The site on this type II toxin-antitoxin HicA family toxin posed a mixed chemical problem. Lysines and an arginine projected from a helix, beside strands that offered hydrophobic side chains, glutamines and exposed backbone. A binder had to accommodate positive charge and cover nonpolar surface without stranding the polar groups in between. Nothing was tested at the bench: all structures and effects on binding were computed predictions.

Target sequence: MSRLANISGKKAAKAFRRAGWQIVGQVGSHLVLTKPKIRVNLSIPMHKELSIGTLRALIKAAGMTVDKFLSLLK

Starting minibinder: SKEEELARETARRLRRAARKSETATRRAALRYINRAIRELGMSDDEAARELVEVLREALGDKNAKKRKKLLEFLKDAGFDVDEVLAELEANQ

The predicted pose of the binder on its target:
Amino acid sequence: MSRLANISGKKAAKAFRRAGWQIVGQVGSHLVLTKPKIRVNLSIPMHKELSIGTLRALIKAAGMTVDKFLSLLK
Amino acid sequence: SKEEELARETARRLRRAARKSETATRRAALRYINRAIRELGMSDDEAARELVEVLREALGDKNAKKRKKLLEFLKDAGFDVDEVLAELEANQ
Repeated sequence: MSRLANISGKKAAKAFRRAGWQIVGQVGSHLVLTKPKIRVNLSIPMHKELSIGTLRALIKAAGMTVDKFLSLLK
Repeated sequence: SKEEELARETARRLRRAARKSETATRRAALRYINRAIRELGMSDDEAARELVEVLREALGDKNAKKRKKLLEFLKDAGFDVDEVLAELEANQ
């Protein structure tokens, strides 16, 4: 069982905001987030449940560990 | 003041954006919220409440549906705006 199961795009966006990312816009059903001094953007699908692969890729792109991400969900 | 300057700038951006699209309006609102939180130290609720006043000034009192729809977008994006939404619904 994955610790990343049953996590919505809304919850993920909230965790990334707590890590210093800003929601700056929307493209289709995806929120676009940026962070100062970080060149990559995050693109979060606004799904009720993110695929685990998508969420892992977002966490990796954000430069954080899974443990850190999970701590920000609270 | 910095707060008054941001509000005036945002009102101009919102008026321009509302002529273009809902997407442009959302970007203008996000720009305001991000700066209010980061530069002025506001909470999500405080920034959203001020945004409602800026929207009222920029687009008029009769655009209540647009204000509510924009706050629902912010809620769906993960901002803590439930108190402001409840206030808008109670005053309708």

On the target, K10, K14 and R17 lay on the helical side, Q22 through Q26 and L31 in strands, and M46 in a loop. The binder met them mainly with its second and fourth helices and the loop after the fourth. Mutations below are always in the binder, and each mutant was compared with the template, the best design up to that point.

## N34I

Binder N34, in helix 2, rested against target Q22 and hydrogen-bonded to the backbone of target I23. Its replacement by isoleucine was far inferior by the score, and the complex could no longer be modelled with confidence. Isoleucine has no side-chain donor or acceptor, so it probably left the strand's backbone without a partner.

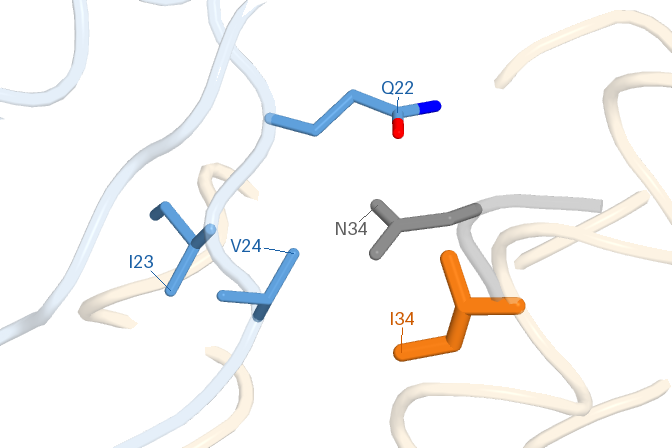
N34I, laid onto the template's pose near target Q22, I23 and V24, with the old side chain gray, the new one orange and target residues blue. Each close-up shows one of several predicted models, with close polar atoms joined by dashes; only those that persist from model to model count as bonds in the text.

## F79L

In the loop after helix 4, binder F79 lay against target R17 and I23. Leucine here scored far below the template and gave no reliable pose. The smaller side chain may have covered that patch less well in this background, though no trustworthy contacts were available to check.

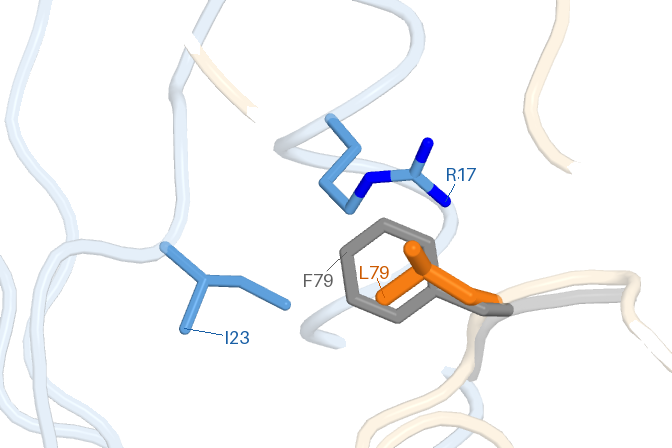
F79L beside target R17 and I23.

## R27E+I37T+D76Y

All three original residues were marginal: R27 grazed target V24 and G25, I37 grazed target R17, and D76 grazed target K10 and M46. The mutant was superior by the score and became the template. E27 and T37 remained peripheral, while Y76 packed against M46. An aromatic ring suits methionine's flexible, polarizable side chain, which made this a plausible source of the gain, although the mutations were not separated.

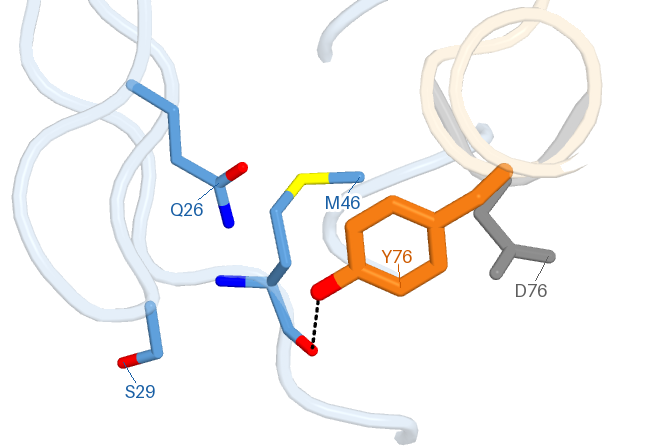
D76Y with target Q26, S29 and M46.

## D44N+F79M

D44, in helix 3, formed a salt bridge with target R17, and F79 leaned on the same arginine and on target I23. Changing both produced a far inferior score, with no dependable placement of the binder. Asparagine removed the charge and methionine the ring, so R17 may have been poorly served from both sides.

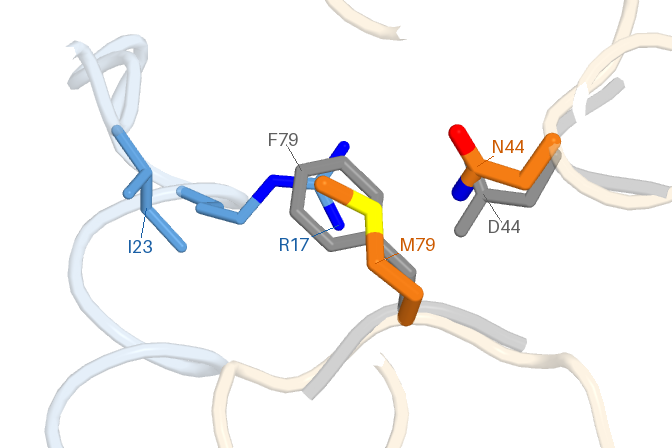
F79M and D44N around target R17 and I23.

## L30A

Binder L30 reached from helix 2 onto target I23 and V24. The alanine mutant was markedly inferior, and its pose was uncertain. A methyl group presumably could not fill the space that leucine occupied against the hydrophobic strand.

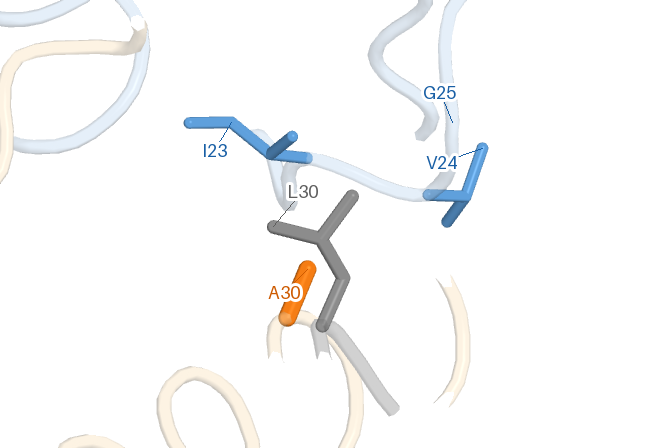
L30A opposite target I23, V24 and G25.

## E27K+F73M

E27 only brushed target V24 and G25, whereas F73, in helix 4, sat against target Q26 and L31. By the score the pair was far inferior, and no convincing complex emerged. Position 27 had already carried a positive charge in the starting design, so the loss of the flat phenyl ring was the likelier cause, though not an isolated one.

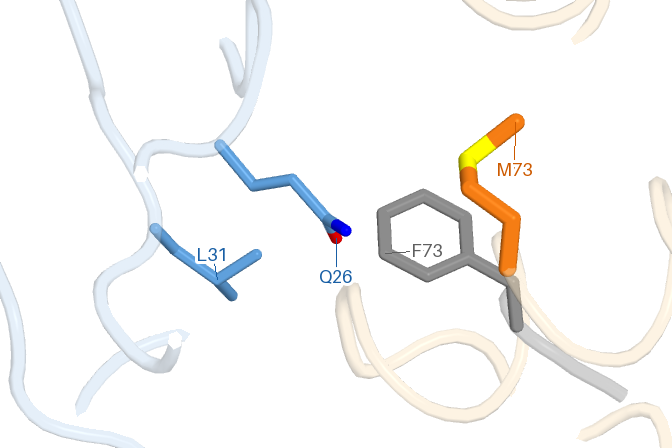
F73M next to target Q26 and L31.

## N34S+D44E+Y76D

This mutant altered N34, with its hydrogen bond to the target I23 backbone, D44, paired with target R17, and Y76, lying on target M46. It proved much inferior to the template and lacked a credible pose. Serine may have been too short for the backbone bond, glutamate too long for the existing salt bridge, and aspartate unable to cover methionine. Their shares could not be told apart.

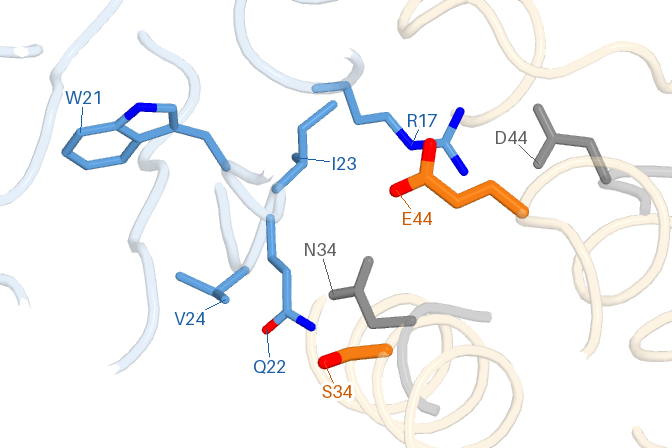
D44E and N34S, laid onto the template's pose, with target R17, W21, Q22, I23 and V24.

## K75E

Binder K75, in helix 4, made a backbone hydrogen bond with target K10, which brought two lysines close together. Reversing its charge gave a superior score, and the mutation was carried forward. E75 kept the hydrogen bond and added a salt bridge to K10. As this was the only change, the likely explanation was straightforward: an attraction had replaced a repulsion.

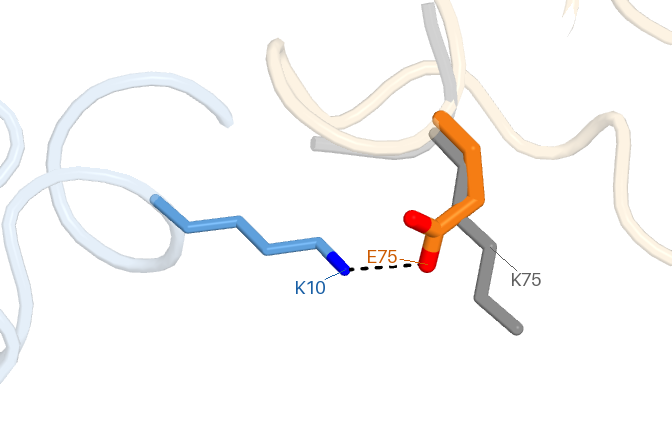
K75E facing target K10.

## F73K+G78N+D80G

F73 contacted target Q26 and L31, G78 skimmed target K10, K14 and R17, and D80 formed a salt bridge with K14. The score was far inferior, with the binder's position unresolved. Lysine placed a charge against a leucine, while the loop lost an acid and had its glycine moved. Any of these could have been responsible.

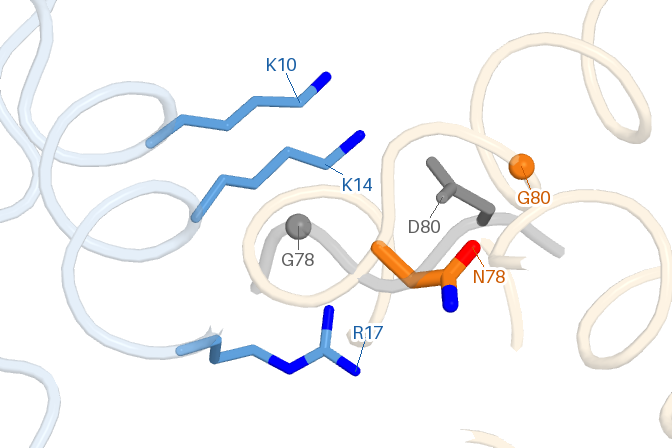
G78N and D80G near target K10, K14 and R17.

## L30F+F73M+E75K

Here the mutations fell on L30, against target I23 and V24, on F73, against target Q26 and L31, and on E75, the partner of target K10. This combination was greatly inferior and yielded no trustworthy structure. Phenylalanine may have crowded the strand, but the mutant also gave up the ring at 73 and the favorable charge at 75.

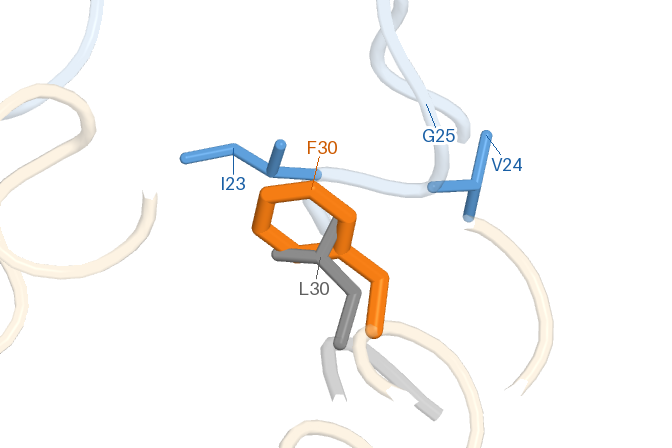
L30F against target I23, V24 and G25.

## E57Q+E75K+Y76D

E57, in helix 3, had no persistent contact with the target, while E75 engaged target K10 and Y76 covered target M46. The mutant was inferior by the score, though it retained a pose. Q57 still made no lasting contact, K75 merely grazed K10, and D76 made only glancing contact with K10 and M46. Binder L30 picked up packing on target G25. Undoing the two helix 4 interactions probably explained the decline.

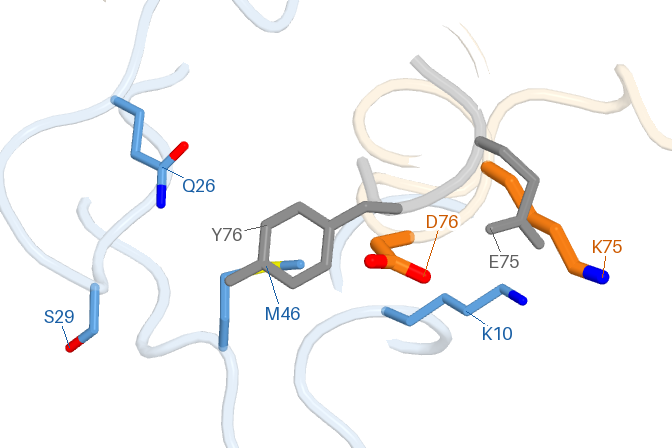
Y76D and E75K with target K10, Q26, S29 and M46.

## L30Q+D44Y+Y76F

The original residues supplied hydrophobic packing on target I23 and V24 (L30), the salt bridge to target R17 (D44) and contact with target M46 (Y76). A far inferior score followed, and the complex was not confidently predicted. A polar amide on the hydrophobic patch and a bulky neutral ring in place of the acid were both plausible causes, so little could be learned about the tyrosine hydroxyl at 76.

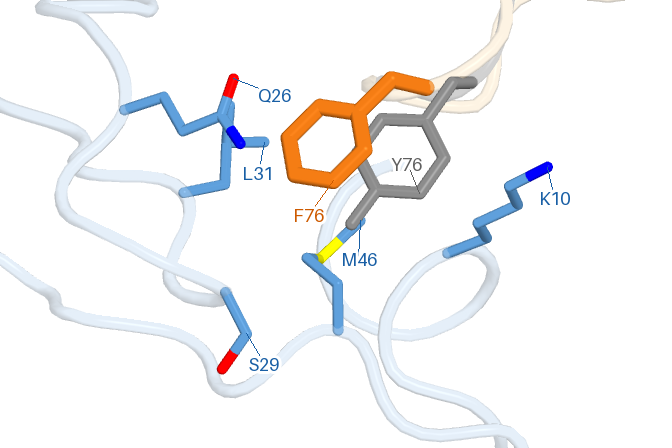
Y76F among target K10, Q26, S29, L31 and M46.

## A77S+G78D

At the end of helix 4, A77 nestled against target L31, and the adjacent G78 lightly touched target K10, K14 and R17. The double mutant scored as far inferior, without a reliable pose. An acid near three basic residues might seem attractive, but the turn may have needed glycine's small size or backbone freedom. Serine also brought a hydroxyl to a nonpolar contact.

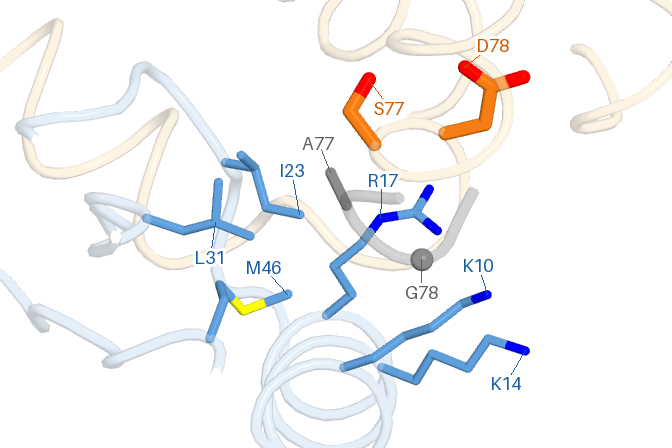
A77S and G78D, laid onto the template's pose, with target K10, K14, R17, I23, L31 and M46.

## R38A+D44N+D80N

R38 hydrogen-bonded to target Q22, and D44 and D80 formed salt bridges with target R17 and K14, respectively. Neutralizing all three left the design far inferior by the score. A pose survived, in which A38 scarcely reached Q22, N44 scarcely reached R17, and N80 had no stable contact. The amides, although close to aspartate in shape, apparently could not stand in for its charge, but the lost arginine may also have contributed.

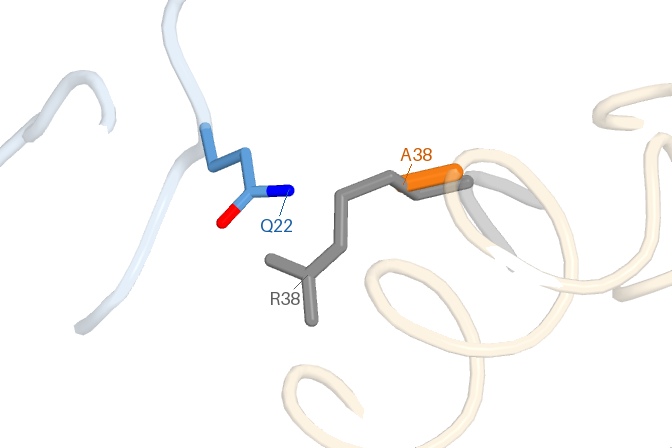
R38A beside target Q22.

## R8A+F79L

R8, in helix 1, made no sustained contact with the target, and F79 packed against target R17 and I23. This mutant was superior by the score and replaced the template. A8 stayed clear of the interface, while L79 kept the packing on R17 but not on I23.

The contacts did not explain the gain. F79L alone had fared very badly in the starting design, but it now came with R8A and the mutations accumulated since. The added interactions at 75 and 76 may have made the ring dispensable, and removing a positive charge may have helped against a basic site. Neither mutation could be credited alone.

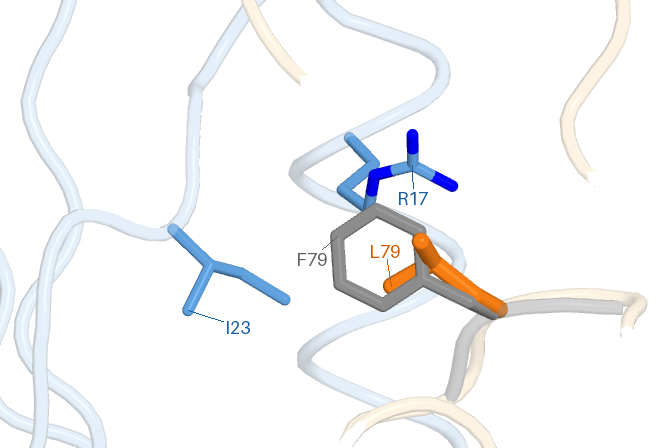
F79L with target R17 and I23.

## G78Y

In this template, binder G78 made only slight contact with target K10 and K14. Tyrosine was far inferior by the score, and the predicted pose became unreliable. Asparagine and aspartate here had also appeared in poor mutants, but this mutation stood alone. It suggested that the turn had little room for a side chain, or needed a backbone conformation favored by glycine.

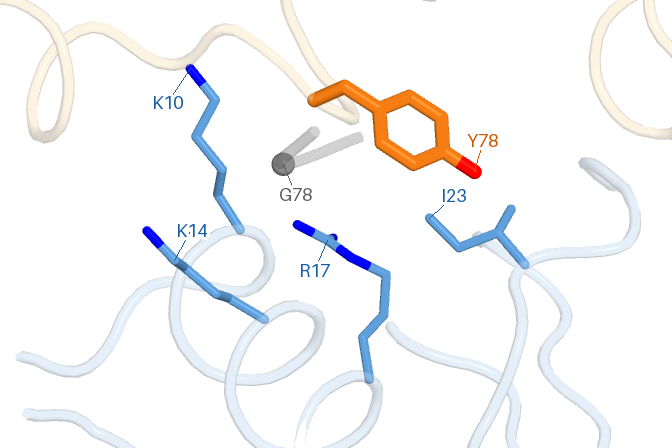
G78Y near target K10, K14, R17 and I23.

## What the target wants

The best design was the R8A+F79L mutant, which carried R8A+R27E+I37T+K75E+D76Y+F79L relative to the start. It was far superior to the starting design by the score, and its interface was confidently predicted.

Final sequence: SKEEELAAETARRLRRAARKSETATREAALRYINRATRELGMSDDEAARELVEVLREALGDKNAKKRKKLLEFLEYAGLDVDEVLAELEANQ

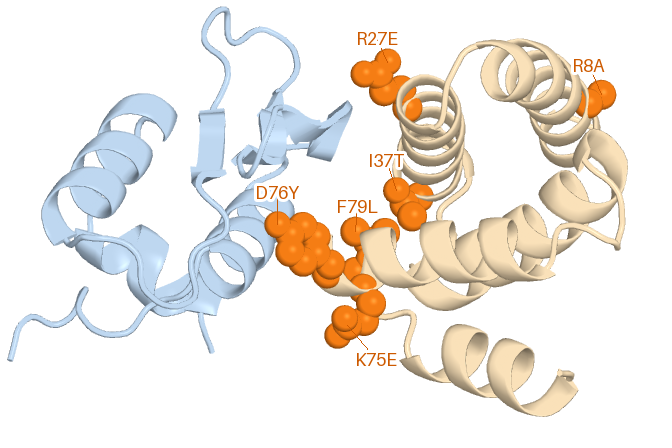
The final complex, with the target pale blue, the binder pale orange and side chains that differ from the start as orange spheres.

Along the target's strands, the predictions favored leucine at binder position 30, filling the space against I23 and V24, and asparagine at 34, satisfying the I23 backbone. Single mutations supported both. Binder R26 hydrogen-bonded to target Q26 but was never varied.

For the target's basic helix, they favored glutamate at 75 opposite K10 and aspartate at 44 opposite R17, the latter judged only from combined mutants. The contacts of binder R38 and D80 were not among those that held the final interface, so their importance was less clear.

The remaining surface was best covered by binder F73 and A77 on target L31, and by Y76, which packed on target M46 and, in the final model, hydrogen-bonded to target Q26. These preferences also rested on combined mutants. Position 79 supplied a hydrophobic side chain against target R17, with the choice of leucine or phenylalanine depending on the rest of the binder.

The predictions argued against shrinking L30, making position 34 nonpolar, setting a lysine opposite target K10 or replacing G78, and more tentatively against neutralizing D44 or putting polar groups on the hydrophobic contacts.